Interviewer: The target is Phosrestin, from Alphaproteobacteria: MDYRVAFADQDWAPAFEGTARAKHVSRGGKTFRLLELTPASTHLDWCEAGHAGLVVEGEIEIEFDEAGPVRFAAGDALMIPDGAADRHRPRALSERALLFLIEDEKAN

The starting binder is a nanobody: QVQLVESGGGLVQAGGSLRLSCAASGFTSSDYSTAWFRRAPGKEREFVAAIGRSGGRTFYTDSVKGRFTISRDHAKNTVSLQMNSLRPEDTAVYYCATDDNSELYYYWGQGTRVTVSA

Computed backbone of the complex, before any changes:
């Protein structure tokens, strides 16, 4: 194992019922994700999972059920706590948006 | 709560078949997307196959297309992976995973080991 998390050799997996795609690398109880969104990407339900990450490319809007919409551009970090109070849905505002995310794995 | 339990792993000779099962409890499997991932010794976990909600669209990584089939059994609340024409490079621990709200694969099972001998 090296210190580098290399996404280039990982296959894309479907996300958002196939309307988006992501790459996954799991190490040390964490999942490292590279999530690609387009304007056609559709999240059907509210997400209650927390995320920490960075917008790598493009621009997104995350709708928070209580707080309303928040825009993020390339270079912006995001930190969303776990739980229903901060439930959210993302959408791409650019032709392509790319997010890097780190999440704690949940098992059992 | 939410649990996923894989079964069906084992030792098989190349060219053989195995059927893996992913049993869900604490939720209705067909309300979520479910996928199989695998981790070979010394490698990262990689995507294998996925099935969408209510037995929707299926997706496969290129190396398993035509050999593996993912399916859902609503009555048993399970997702299965039928693995045919197995090769030594399919040797891995296989994990099932599901979204808790249809965004990304978030809940994971403990894994089941598949060993394919030459």
């Amino acid at each position: 194992m090296d210190y580098r998390v290399a996404f280039a050799d990982q296959d894309w997996a479907p996300a958002f019922e196939g309307t988006a795609r992501a790459k996954h690398v799991s190490r040390g109880g964490k999942t490292f994700r590279l999530l690609e969104l387009t304007p056609a990407s559709t999240h059907l339900d509210w997400c209650e999972a927390g995320h920490a990450g960075l917008v790598v490319e493009g621009e997104i809007e995350i709708e928070f059920d209580e707080a309303g919409p928040v825009r993020f551009a390339a270079g912006d970090a995001l930190m969303i706590p776990d739980g229903a109070a901060d439930r959210h849905r993302p959408r791409a505002l650019s032709e392509r948006a790319l997010l890097f995310l780190i999440e704690d794995e949940k098992a059992n | 709560q939410v649990q996923l339990v894989e079964s069906g792993g084992g030792l098989v000779q190349a060219g053989g078949s195995l059927r893996l099962s992913c049993a869900a409890s604490g939720f209705t499997s067909s309300d979520y997307s479910t996928a199989w991932f695998r981790r070979a010794p010394g490698k990262e976990r990689e995507f294998v196959a996925a099935i969408g909600r209510s037995g929707g669209r299926t997706f496969y990584t290129d190396s398993v297309k035509g050999r593996f089939t993912i399916s859902r059994d609503h009555a048993k609340n399970t997702v299965s992976l039928q693995m045919n024409s197995l090769r030594p490079e399919d040797t891995a621990v296989y994990y099932c995973a599901t979204d808790d709200n249809s965004e990304l694969y978030y809940y994971w099972g403990q894994g089941t080991r598949v060993t394919v001998s030459a």

Where do they meet?

Designer: On target strands carrying Pro14, His24 and Arg33, and loops carrying Glu17, Asp45 and Lys106. The binder uses its framework and its CDR loops, mainly CDR2 and CDR3. Numbering is sequential along each chain, not an antibody scheme. All structures and binding outcomes here are computed, not measured.

Interviewer: What would you anticipate from S29L, D99T and L104Y in the binder?

Designer: A large predicted decline. Binder Leu104 rests against target Arg33, while Ser29 and Asp99 have no stable partners. The mutant has no reliable pose, so the cause is unclear.

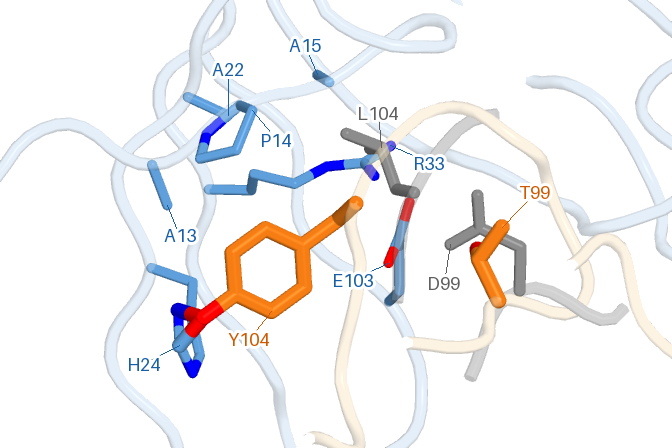
L104Y and D99T near target Pro14, His24 and Arg33, with old side chains gray, new ones orange and target residues blue. In every panel, a dashed line is a polar contact in that particular model; the text follows the consensus of the predictions, so the two can differ.

Interviewer: Do R53Y, L104Q, Y105W and Y107Q improve or worsen binding?

Designer: They worsen it in the prediction, leaving the placement uncertain. Binder Arg53 forms salt bridges with target Glu17 and Asp45. Tyrosine cannot, which may contribute.

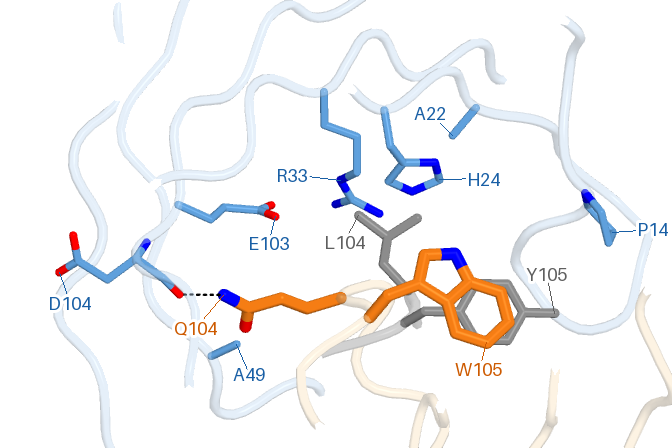
L104Q and Y105W near target His24, Arg33 and Ala49.

Interviewer: Will the target be bound less tightly after N101Y, S102Y and Y106V?

Designer: Yes, far less tightly, as modelled. Binder Asn101 and Ser102 only graze the target's His43 loop, where rings may not fit, and valine shortens Tyr106's reach toward target Ala49 and Lys106. No dependable pose confirms either idea.

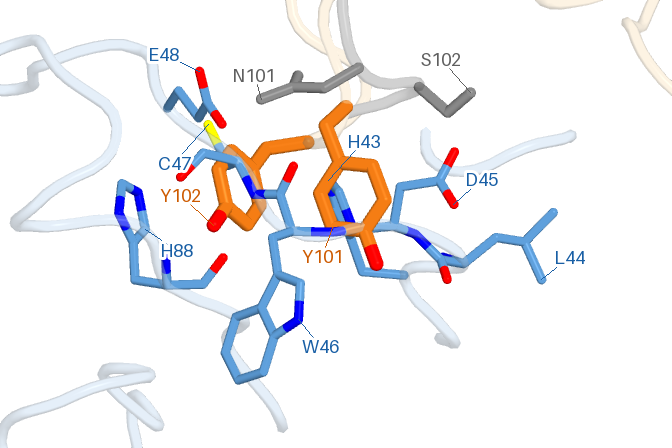
S102Y and N101Y, laid onto the earlier pose, near target His43, Asp45 and Trp46.

Interviewer: What do you expect from S33E, G52M and G55S?

Designer: A predicted improvement, so this becomes the parent sequence for further mutations. In CDR2, Met52 lies against target Pro14 and Glu17, where glycine offers almost nothing. Binder Ser55 and the Ser54 backbone gain hydrogen bonds to Glu17. These gains plausibly outweigh binder position 33 trading its hydrogen bond with Glu17 for a like charge nearby.

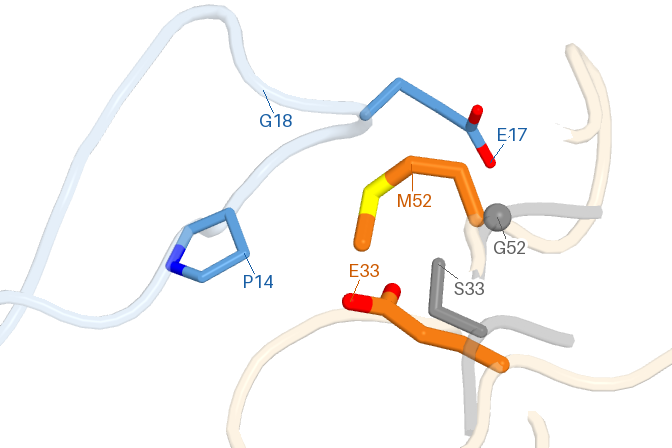
G52M and S33E near target Pro14, Glu17 and Gly18.

Interviewer: Do M52S, N101D, E103N and L104Y help or hurt?

Designer: They hurt predicted binding. The binder adopts a different pose with new hydrogen bonds, including Ser52 to target Asp45 and Tyr104 to target His24. But the Met52 packing disappears and Asp101 approaches the target's acidic Glu48, which may cost more.

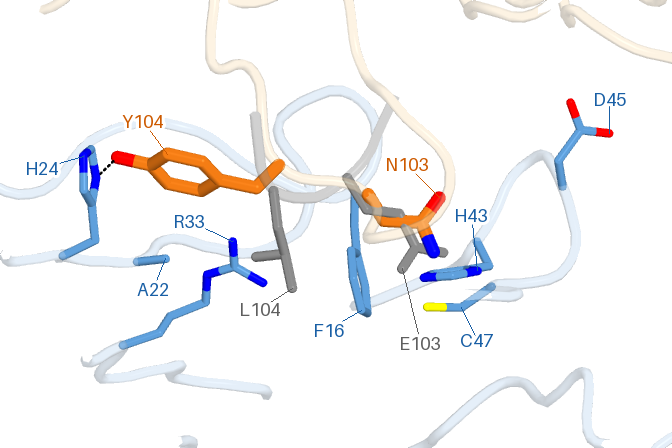
E103N and L104Y near target Phe16, His24 and His43.

Interviewer: Is binding weaker after M52T, S55R and Y106T?

Designer: Yes, it is predicted to be weaker. Binder Thr52 keeps target Glu17 but loses Pro14, Arg55 gives up serine's hydrogen bonds, and Thr106 retains only target Lys106. Arginine near an acid evidently guarantees no salt bridge.

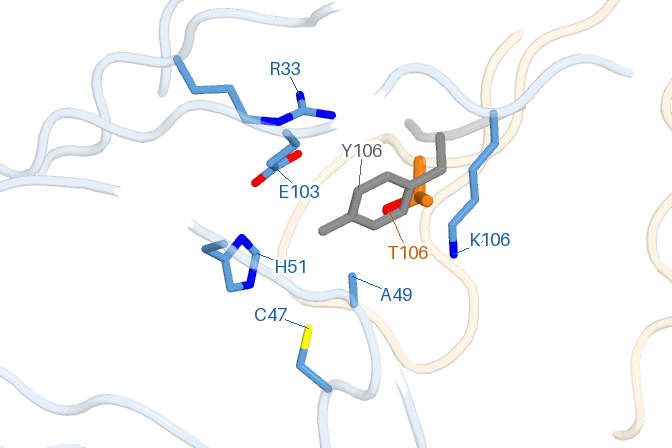
Y106T near target Ala49, Glu103 and Lys106.

Interviewer: What would E33S, M52G and Y106W do?

Designer: Cause a steep computed decline, with no trustworthy pose. Removing the binder's acid beside target Glu17 apparently cannot offset losing Met52, enlarging residue 106, or both.

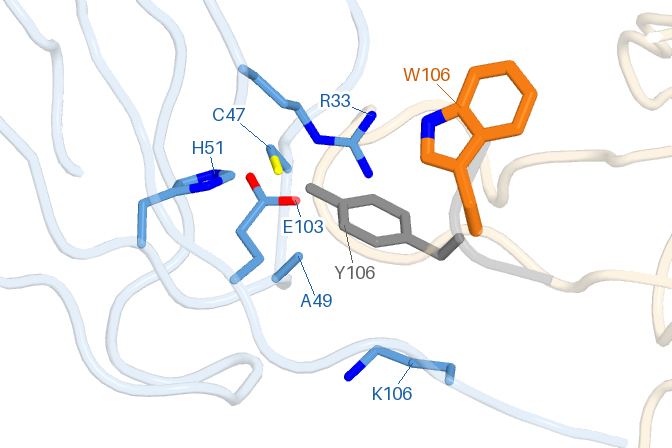
Y106W, laid onto the earlier pose, near target Ala49 and Lys106.

Interviewer: Are S54I, N101S and L104F better or worse for binding?

Designer: Neither; the prediction looks neutral, and the parent sequence stays. Binder Ile54 adds contact with target Leu44, while Ser101 remains peripheral. Phe104 reaches target Cys47 and His51 but loses the backbone hydrogen bond to Arg33, and binder Phe37 leaves target His24. Gains and losses may cancel.

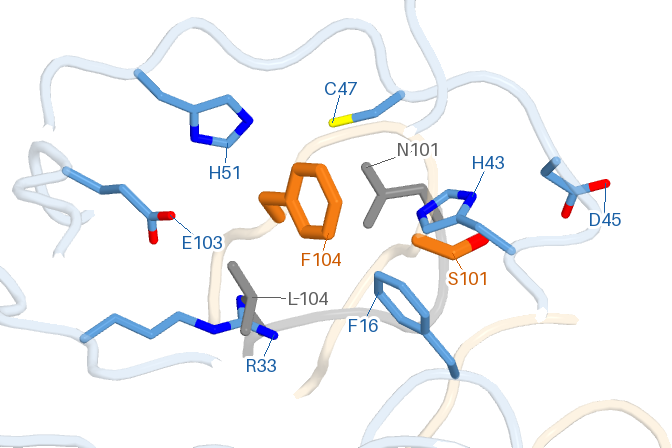
L104F and N101S near target Arg33, Cys47 and His51, with the old binder laid onto the new pose.

Interviewer: Will M52G, S55G, N101D and S102N loosen binding?

Designer: Yes, greatly, according to the prediction. The mutant cannot be placed reliably, but the glycines remove CDR2 side chains that hold target Pro14 and Glu17, a likely cost.

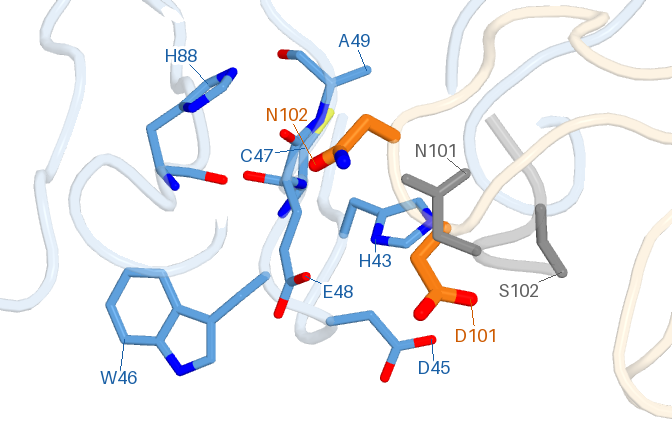
S102N and N101D, laid onto the earlier pose, near target His43, Asp45 and Glu48.

Interviewer: What outcome would you anticipate for M52N, E103M and L104E?

Designer: A large predicted drop, with no settled pose. Binder Met52 and Leu104 offer nonpolar surfaces to target Pro14 and Arg33 respectively. Polar replacements may serve poorly, even though glutamate could in principle pair with arginine.

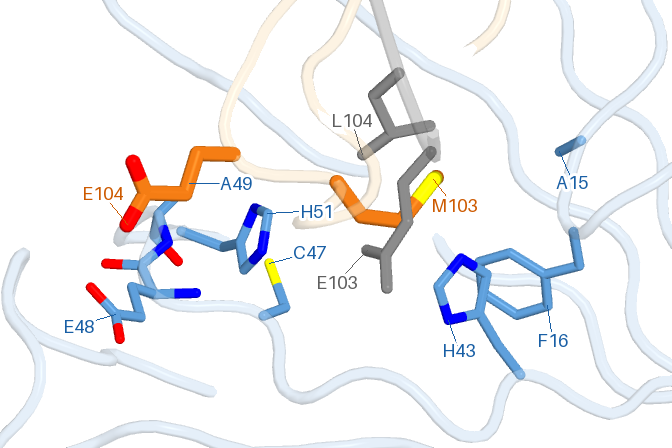
L104E and E103M, laid onto the earlier pose, near target Phe16, His43 and Cys47.

Interviewer: Do M52N, S54N and L104Y strengthen or weaken binding?

Designer: They weaken it sharply, as computed. All replace binder residues touching target Glu17 or Arg33. Losing methionine is again a suspect, but the new contacts are too uncertain to tell.

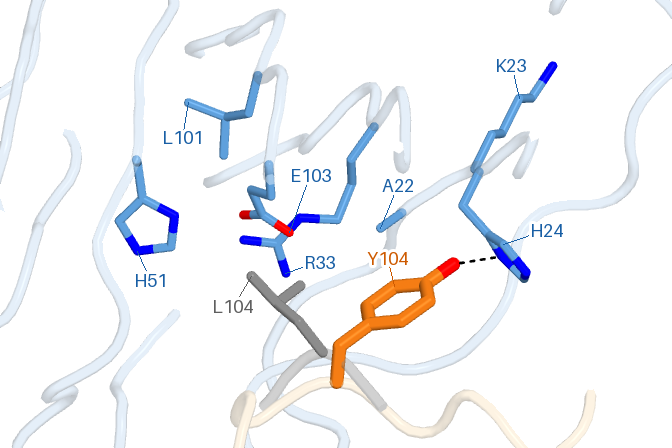
L104Y near target Ala22, His24 and Arg33.

Interviewer: Is the target held less tightly with M52S, S55G and N101D?

Designer: Yes, much less tightly in the prediction, and no convincing pose emerges. Binder Leu104 is untouched, so the trouble probably lies in trimming CDR2, adding an acid near target Asp45, or both.

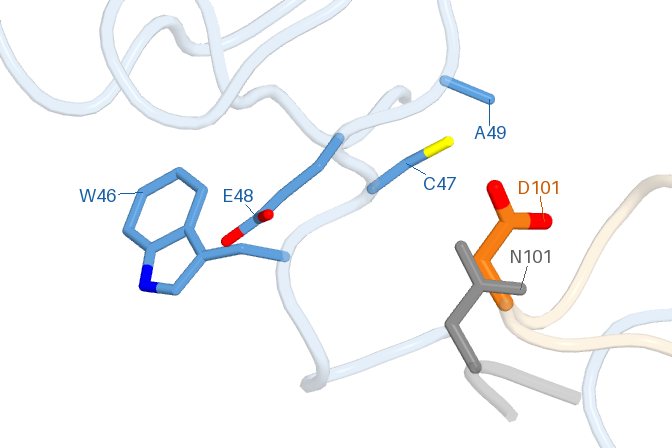
N101D, laid onto the earlier pose, near target Trp46, Cys47 and Glu48.

Interviewer: What follows from M52G, D100W and L104N?

Designer: A large modelled decline. Binder Trp100 finds target Ala49 and Lys106, and Asn104 hydrogen-bonds to target His24. However, the pose shifts, Gly52 has no lasting contact, and framework Glu44 loses its salt bridge to target Arg27. The new contacts seem poor compensation.

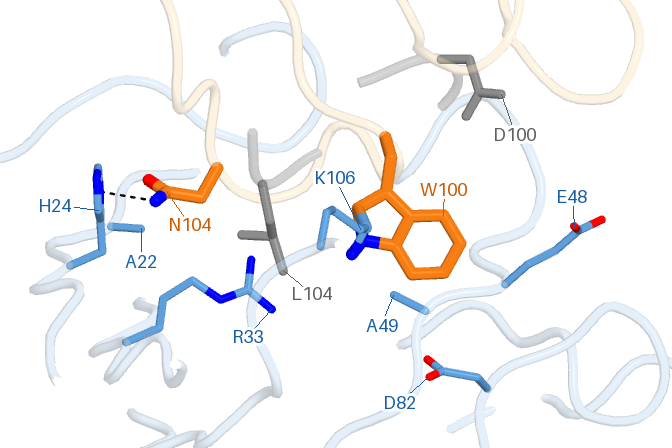
L104N and D100W near target His24, Ala49 and Lys106.

Interviewer: Do M52K, R57S and S102W improve or worsen things?

Designer: They worsen predicted binding severely, leaving no credible pose. Lysine at binder position 52 might complement target Glu17 yet suit nonpolar Pro14 poorly, and tryptophan may crowd target Phe16 and His43.

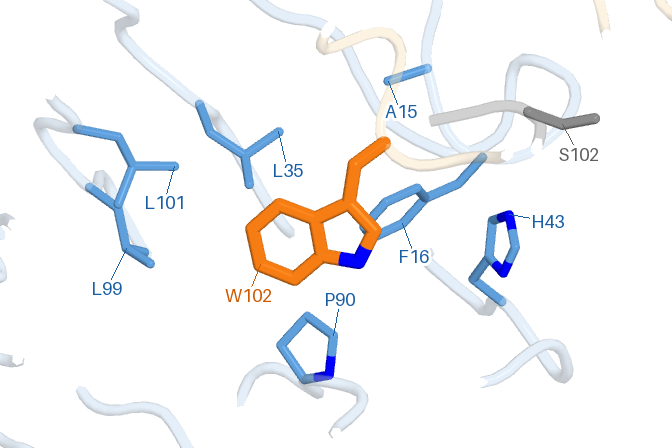
S102W, laid onto the earlier pose, near target Phe16, Leu35 and His43.

Interviewer: Will binding be less tight after S54K, D100Y, N101G and Y106R?

Designer: No, it is predicted to be far tighter, and this becomes the parent sequence. Binder Lys54 keeps the contacts with target Glu17. Arg106 hydrogen-bonds to the backbone of target Ala107, despite the like charge of neighbouring Lys106. Tyr100 and Gly101 make little or no contact, but binder Ser102 now meets target Phe16 and bonds to the Asp45 backbone. Perhaps glycine's flexibility and the loss of an acid let CDR3 settle against this acidic loop, though no single mutation can be credited.

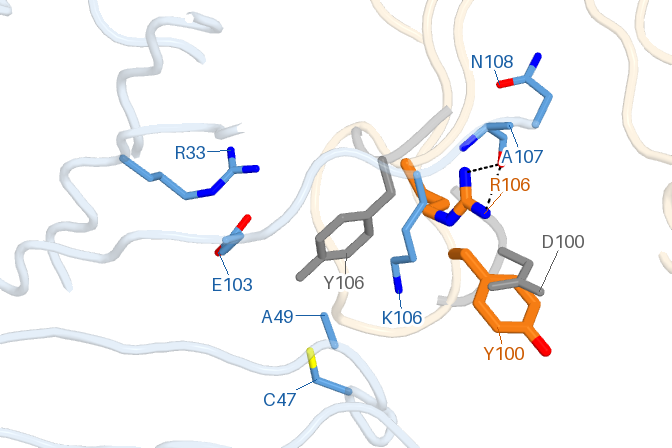
Y106R and D100Y near target Lys106, Ala107 and Asn108.

Interviewer: What would you expect of R53F, G101R, E103H and Y105V?

Designer: A large predicted decline. Binder positions 53 and 103 lose their salt bridges to target Asp45 and Lys106 respectively, and Val105 lacks tyrosine's bond to the target's Pro14 backbone. Arg101 pairs with Asp45 instead, but the pose shifts and binder Ser102 loses its hydrogen bonds to that loop, suggesting CDR3 is unseated.

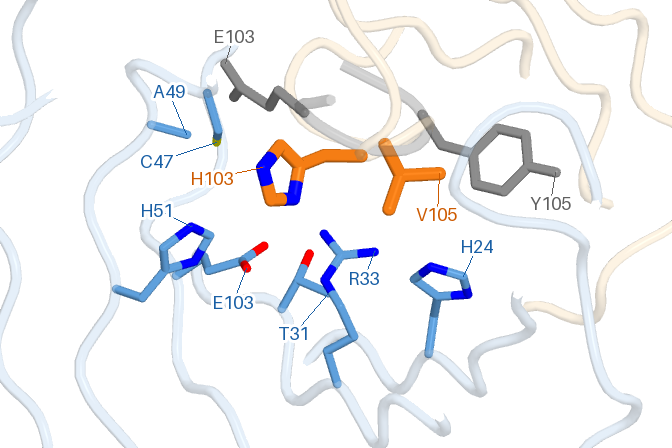
E103H and Y105V near target His24, Arg33 and His51.

Interviewer: Which design comes out best overall?

Designer: The one carrying S33E, G52M, S54K, G55S, D100Y, N101G and Y106R, with a confidently modelled interface and far better predicted binding than the start: QVQLVESGGGLVQAGGSLRLSCAASGFTSSDYETAWFRRAPGKEREFVAAIMRKSGRTFYTDSVKGRFTISRDHAKNTVSLQMNSLRPEDTAVYYCATDYGSELYRYWGQGTRVTVSA

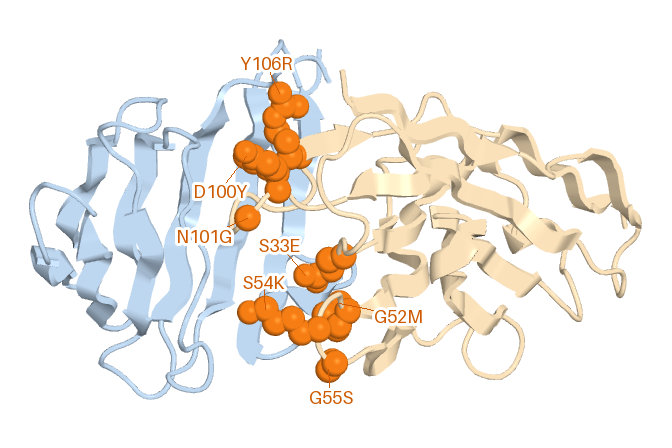
The final complex, target pale blue and binder pale orange, with side chains that differ from the start as orange spheres.

Interviewer: What does this target want from a binder?

Designer: The predictions favor a CDR2 that surrounds target Glu17 with hydrogen bonds from the backbone of residues 53 to 55 and a small hydroxyl side chain at 55. Flexible, nonpolar Met52 covers target Pro14, and Arg53 pairs with target Asp45.

In CDR3, they favor small residues at 101 and 102, an acid at 103 for target Lys106, leucine at 104 against target Phe16 and Arg33, and Tyr105 and Arg106 reaching the target's backbone. The framework supports these, with Phe37 and Phe47 over target Ala13, and Glu44 paired with target Arg27.

They disfavor replacing Met52, putting rings at 102, or making 104 polar, although phenylalanine there appears tolerated. Because the mutations come in groups, each preference remains an inference.